# Mutational analysis of a nanobody designed against a Bacteroidales response regulator receiver protein

Target sequence: MGDVIDDRPLILVAEDNASNYLLIEILLKHTYRLIHAQNGREAVAFFQSHHPQLILMDIKMPEMNGYEATSEIRKSSADIPIIAVTAYAFTEDEKRILENGFNGYLSKPIKAQTLLQKIKEFLN

Starting nanobody: QVQLVESGGGVVQPGRSLRLSCAASGSISNIYRMGWYRQAPGKQRELVASIIVASGRTNYADSVKGRFTISRDNSKNTMYLQMNSLKPEDTAVYYCYAVVIVYRGSGLVKFDSYWGQGTQVTVSS

Modelled complex:
């Protein structure tokens, strides 16, 4: 047994829908380590306990939505990348996303190439 | 690169006021957000107040709402924190910070943060 260190970047995925998470996992798990939060409260808790390098934050979640979770995270981290995941991207103002502490957004349905490209640009 | 210099800290009695200043220099044209974090002994650093440079939108920690006011002057190079009705719980080192936007190729932005050296605020009788 060696001291194999998995040094792949850790991504926190905040997504309450199991099928949506499974899609993200399939696309990302071979390149990145993943931790799954099922609501905004878990996202805040896992951010604090696991120190991810990037967060995919679904806007619409139970308990605490993505805006609220991002506001909580920004209380202690000014610059961790947080990408909003939203079904309403064409109704969202990019300035509004940035003013609420997100680094940008992904529209649902998530396209594999777009997801991979955006993550690569932050983690490189 | 952005350099930040705080001033205005000191020792005051409860109920009194202080005004902190933060002067920014260097590559300041891309500053997106400025604000103040504070750290009391034995506690984690926490956001106090922030302001979005372009819109002027402010955000305050619940513990300071109604007592503290963040502002910028017309030159955009100096930010202020007016701290009224100070309480012993406000005792901390206050850090000015700035977030600079670095544009990535896909319409995403990276936030680079810059910090001042900190200024001590002590509220005691």
């Amino acid at each position: 047994m060696g001291d194999v260190i998995d040094d792949r970047p850790l991504i926190l995925v905040a997504e309450d829908n199991a099928s949506n998470y499974l899609l993200i996992e399939i696309l990302l798990k071979h390149t990145y380590r993943l931790i799954h939060a099922q609501n905004g409260r878990e996202a805040v808790a896992f951010f604090q306990s696991h120190h991810p390098q990037l967060i995919l934050m679904d806007i619409k979640m139970p308990e605490m939505n993505g805006y609220e979770a991002t506001s909580e995270i920004r209380k202690s981290s000014a610059d961790i990348p947080i990408i909003a995941v939203t079904a309403y991207a064409f109704t969202e103002d990019e300035k509004r996303i940035l003013e609420n502490g997100f680094n940008g957004y992904l529209s649902k349905p998530i396209k594999a190439q777009t997801l991979l490209q955006k993550i690569k640009e932050f983690l490189n | 690169q952005v350099q930040l210099v705080e001033s205005g800290g000191g020792v005051v009695q409860p109920g009194r006021s202080l005004r902190l200043s933060c002067a920014a220099s260097g590559s300041i044209s891309n500053i997106y957000r400025m604000g103040w974090y504070r750290q009391a002994p034995g506690k984690q650093r926490e956001l106090v107040a922030s302001i979005i440079v372009a819109s002027g939108r402010t955000n305050y920690a619940d513990s300071v709402k109604g007592r503290f006011t963040i502002s910028r002057d017309n030159s955009k190079n100096t930010m202020y924190l007016q701290m009224n009705s100070l309480k012993p719980e406000d005792t901390a080192v206050y850090y000015c910070y700035a977030v600079v936007i670095v544009y990535r190729g896909s319409g995403l932005v990276k936030f680079d943060s810059y910090w001042g050296q900190g200024t001590q605020v002590t509220v005691s009788s």

The site comprised target helix residues R74–S76, E94–N100 and T114–F122, loops around A78, D79 and N103, and strand residues I83 and Y105. Initially, the nanobody's framework met target R74–S76 and A78 from nearby CDR3, CDR1 and CDR2 met L98 and E99, and CDR3 stretched from D79 past N103 to K118, E121 and F122.

Structures and outcomes were computed rather than measured, with each binding change reflecting how a structure prediction model rated the variant's interface. Each step mutated the incumbent, the best design so far, and was compared with it. Numbering is sequential along each chain, and residues belong to the nanobody unless assigned to the target.

## 1. S106F

S106F, in CDR3, was predicted to be strongly beneficial and became the incumbent. Serine's hydrogen bond to target E121 gave way to packing against target Q117, K118 and E121, while the backbone bond to K118 survived. R104 also gained a salt bridge to target E121. These long polar side chains have aliphatic stems, which the ring plausibly covered.

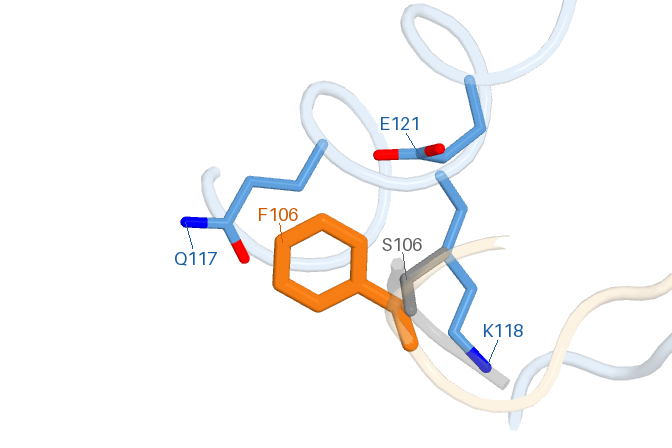
S106F beside target Q117, K118 and E121, with the old side chain gray, the new one orange and target residues blue. The close-ups each come from a single predicted structure, whose polar contacts are dashed; the description keeps to bonds found in a majority of the models.

## 2. S55T, R57S, S113P

Together, S55T and R57S in CDR2 and S113P in CDR3 were predicted to be neutral and were not kept. Position 55 remained peripheral, position 57 lost its salt bridge to target E99, and proline rested against target D79 instead of hydrogen-bonding to it. Neither polar contact appeared essential, although opposing effects may have cancelled.

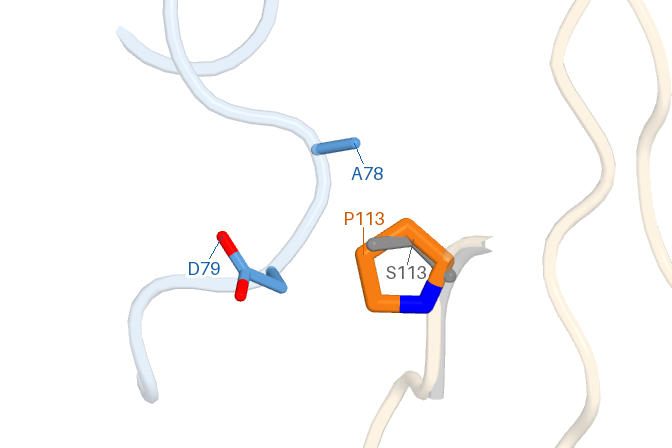
S113P with target A78 and D79.

## 3. Y32N

The prediction for Y32N, in CDR1, was strongly deleterious. Tyrosine had packed against target L98, which asparagine only grazed. The pose shifted, and Y37 and Y97 lost their packing on target S76 and A78, respectively. A small amide was probably poor cover for the leucine.

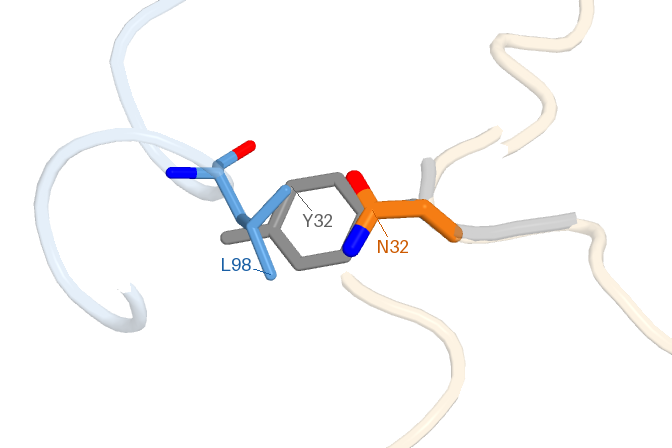
Y32N with target L98, the old binder superposed on the new pose.

## 4. F106H

F106H was predicted to be neutral, so phenylalanine stayed. Histidine packed against target Q117 alone, but hydrogen-bonded to target Q117 and E121 and retained the backbone bond to K118. Polar bonding by a flat ring apparently offset the reduced packing.

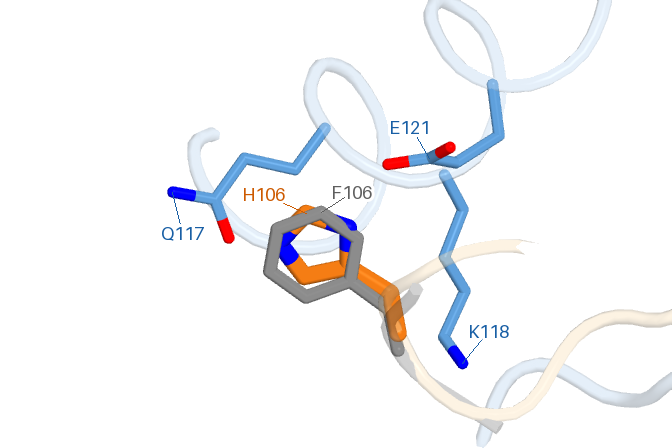
F106H with target Q117, K118 and E121.

## 5. R104E, F106W, V109T

Combining R104E, F106W and V109T in CDR3 was predicted to be severely deleterious. No reliable pose emerged, so individual effects were unresolved. Possible liabilities included a negative charge replacing the salt-bridge partner of target E121, a bulkier ring at 106, and a hydroxyl where valine had met target L98.

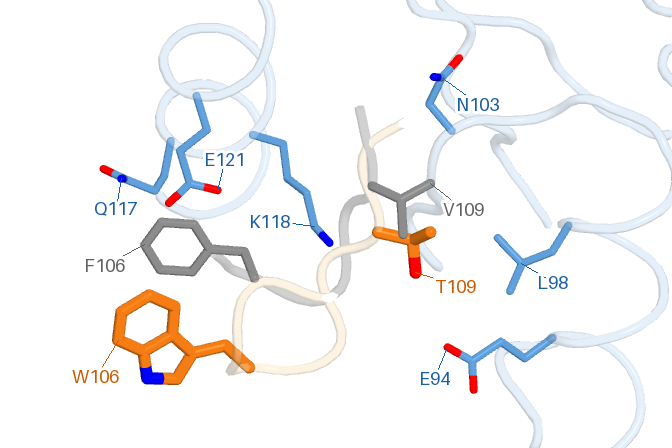
V109T and F106W with target E94, L98, N103, Q117, K118 and E121.

## 6. F106T

F106T had a large deleterious effect in the prediction. Threonine made no stable target contact, and the loop lost both the R104 salt bridge to target E121 and the V109 backbone pairing with target N103. With serine also inferior and histidine tolerated, ring shape seemed more important here than hydrogen-bonding ability.

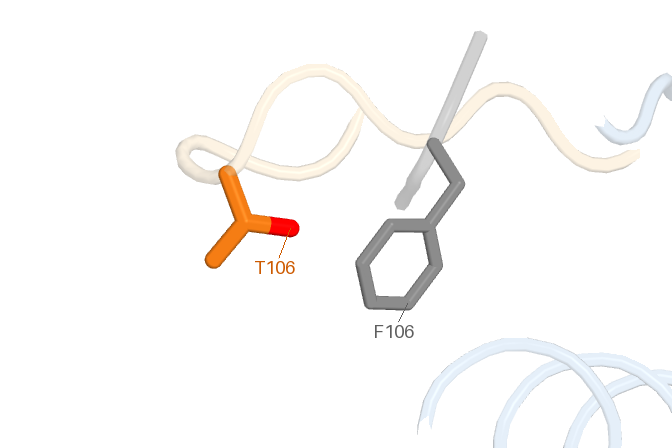
F106T, with the old binder superposed on the new pose and no target residue near enough to draw.

## 7. Y97H, L108N, F111Y

The CDR3 set Y97H, L108N and F111Y was predicted to be highly deleterious. The model could not place this variant with confidence. Y97 had contacted target A78, L108 a largely nonpolar patch including target I83 and F122, and F111 a surface including target L98 and F102. Added polarity may have disfavored burial, but no single mutation could be blamed.

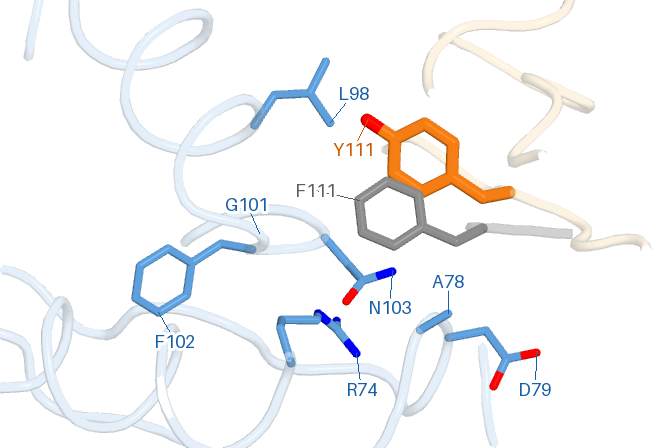
F111Y with target R74, A78, D79, L98 and G101–N103, the variant superposed on the earlier pose.

## 8. Y32F

Y32F was predicted to be beneficial and was carried forward. The ring kept its contact with target L98 and extended it to E99, although F111 no longer packed on that leucine. Given the result with asparagine, this position appeared to favor a nonpolar ring, perhaps seated more closely without its hydroxyl.

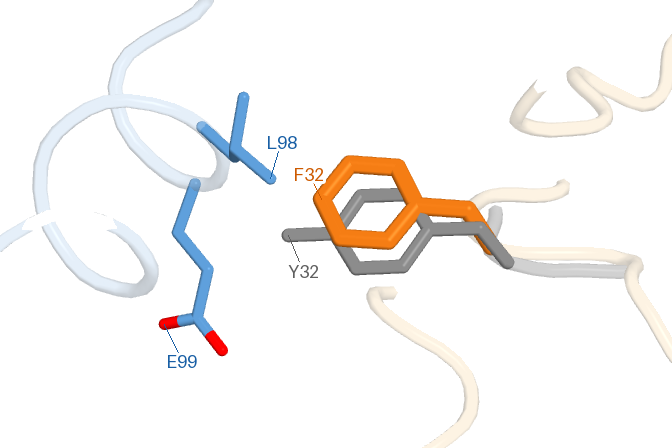
Y32F with target L98 and E99.

## 9. S55R, L108F, F111Y

Introducing S55R, L108F and F111Y together was predicted to be strongly deleterious. R55 formed a salt bridge with target E99 but approached the like-charged target K95. F108 retained only target K118 and F122 from leucine's broader patch, and Y111 lost target R74 and D79. R104 also lost its bonds to target E121. Any of the three mutations could have contributed.

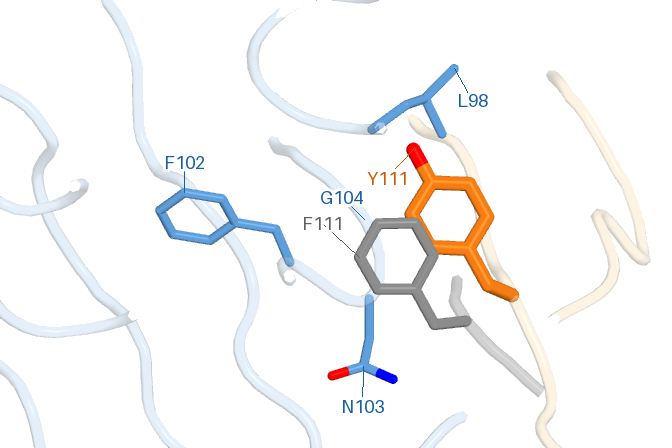
F111Y with target L98, F102, N103 and G104, the old binder superposed on the new pose.

## 10. V109L

On its own, V109L was predicted to be highly deleterious. Leucine packed against target E94, L98 and Y105, but valine's backbone hydrogen bonds to target N103 disappeared. R104 gained a salt bridge to target E94 while losing its bond to the E121 backbone. In this background, the longer side chain seemed to displace the loop.

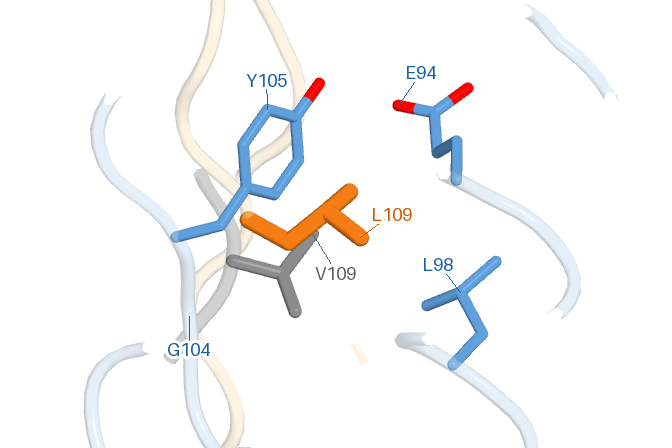
V109L with target E94, L98, G104 and Y105, the old binder superposed on the new pose.

## 11. G105L

A neutral outcome was predicted for G105L, in CDR3, and glycine was retained. Packing against target E121 replaced a backbone hydrogen bond to it, while L108 lost contact with target G104. The exchange appeared roughly even.

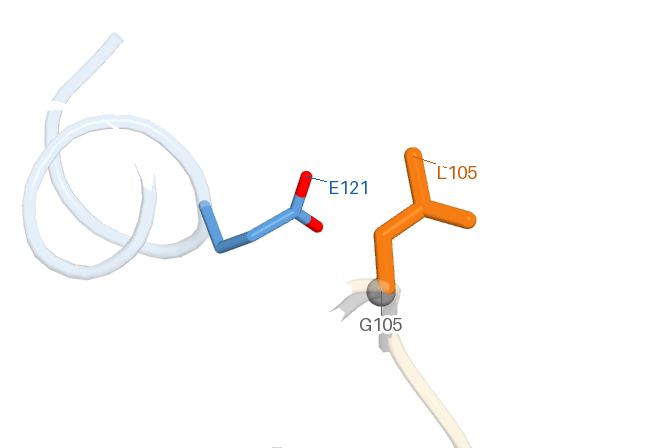
G105L with target E121.

## 12. F32Y, F106G, S113K

The combination of F32Y, F106G and S113K was predicted to be severely deleterious. It yielded no dependable pose. Reversing the gain at 32 and removing the ring at 106 were plausible causes, while the effect of lysine in place of the serine bonded to target D79 remained unknown.

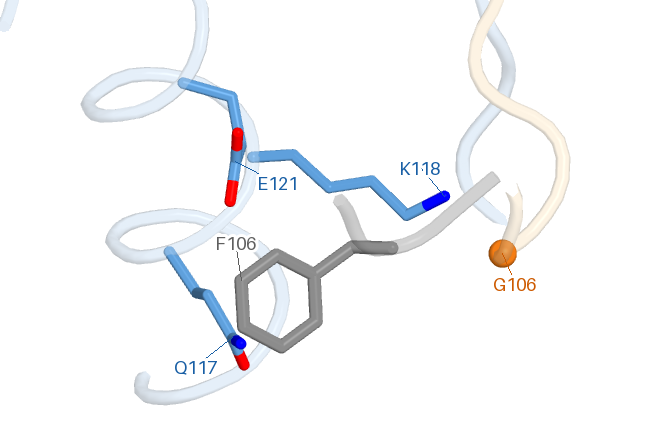
F106G with target Q117, K118 and E121.

## 13. R104I, G107A, F111D

For R104I, G107A and F111D, all in CDR3, the prediction was strongly deleterious. The binding mode was left undefined. Isoleucine could not reproduce arginine's salt bridge to target E121, alanine may have restricted the loop, and aspartate put a negative charge where a ring had packed against target D79. These possibilities were not separated.

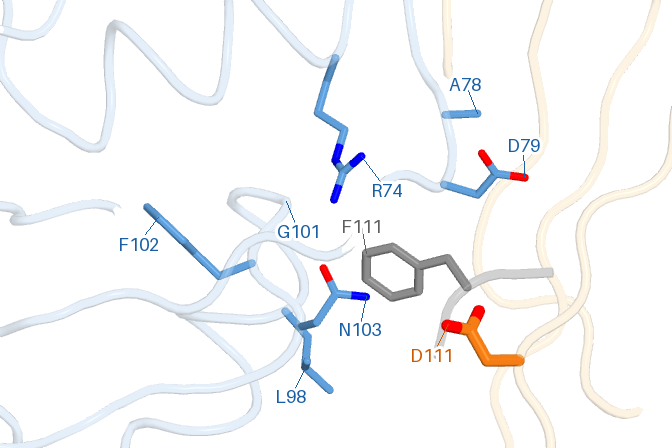
F111D with target R74, A78, D79, L98 and G101–N103, the variant superposed on the earlier pose.

## 14. F111Y

F111Y alone was predicted to be highly deleterious. Tyrosine hydrogen-bonded to the target F102 backbone but packed only on N103, giving up target R74, D79, G101 and F102. R33 lost its bond to target E99, and R104 its bonds to target E121. The site apparently could not accommodate the hydroxyl without rearrangement, which may also have affected steps 7 and 9.

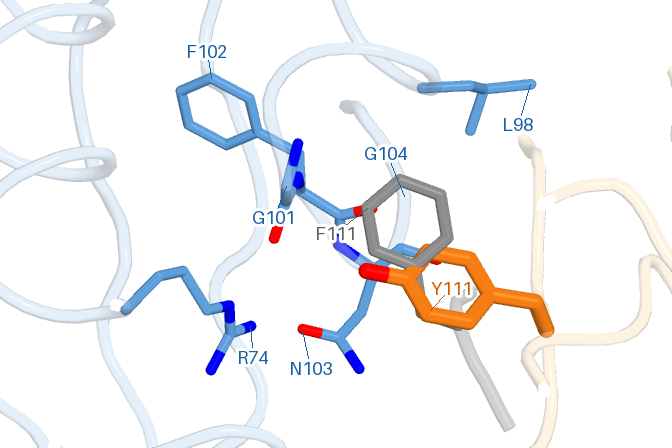
F111Y with target R74, L98 and G101–G104, the old binder superposed on the new pose.

## 15. R33H, Y97V, R104S

A large deleterious effect was predicted for R33H in CDR1 with Y97V and R104S in CDR3. H33 no longer reached the target E99 backbone, V97 lost target A78, and S104 hydrogen-bonded to target E121 without a salt bridge. Shortening three side chains probably cost more than new K110 contacts with target E121 and F122 recovered.

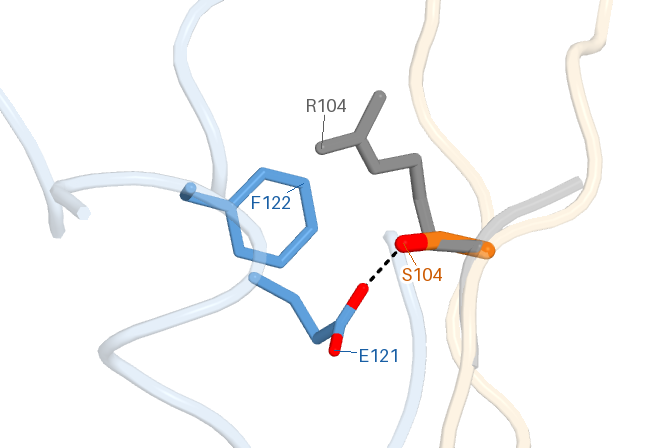
R104S with target E121 and F122.

## 16. V99A, V109L, S113F

Jointly, the CDR3 mutations V99A, V109L and S113F were predicted to be beneficial and were adopted. Position 99 lost a marginal contact with target A78, while F113 packed against target A78 and D79 in place of serine's hydrogen bond. Unlike in step 10, L109 contacted target L98 while preserving the backbone bonds to N103. G107 gained backbone pairing with target Y105, although R33 and R104 lost their bonds to the target. The accompanying mutations may have let the loop accommodate leucine, but none could be credited individually.

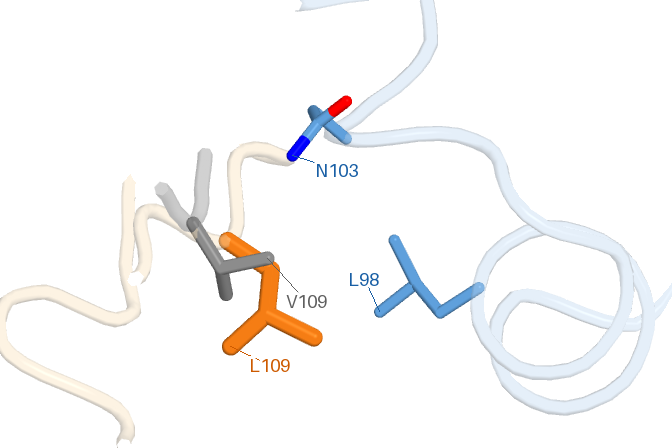
V109L with target L98 and N103.

## Final design and target preferences

The best design carried Y32F, V99A, S106F, V109L and S113F, and was predicted to bind far better than the start, with a confidently modelled interface.

Final sequence: QVQLVESGGGVVQPGRSLRLSCAASGSISNIFRMGWYRQAPGKQRELVASIIVASGRTNYADSVKGRFTISRDNSKNTMYLQMNSLKPEDTAVYYCYAAVIVYRGFGLLKFDFYWGQGTQVTVSS

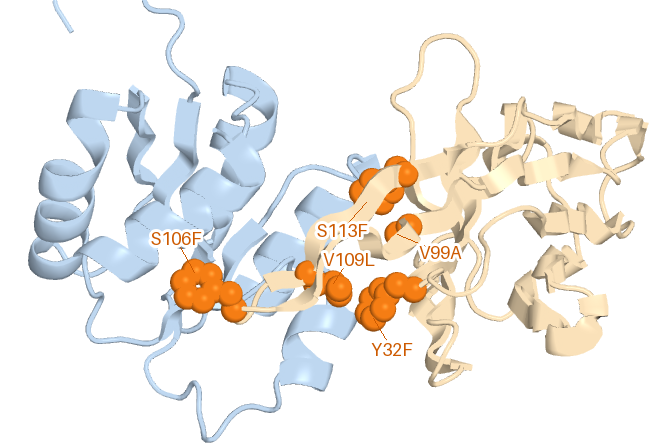
The final complex, with the target pale blue, the binder pale orange and side chains differing from the start as orange spheres.

The predictions favored phenylalanine at 32 against target L98 and E99, and phenylalanine or histidine at 106 against the target Q117–E121 helix. They also favored CDR3 backbone pairing with target N103, achieved with valine at 109 or, alongside A99 and F113, leucine. Every incumbent retained L108 against target F122, framework contacts around target K75, and a basic residue near target E121 once step 1 was adopted, first R104 and finally K110.

The predictions argued against small polar residues at 32 and 106, V109L in isolation, and tyrosine at 111, although F111 was not among the final design's main contacts. Overall, they favored nonpolar packing that preserved the loop's backbone bonds over additional polar side-chain contacts.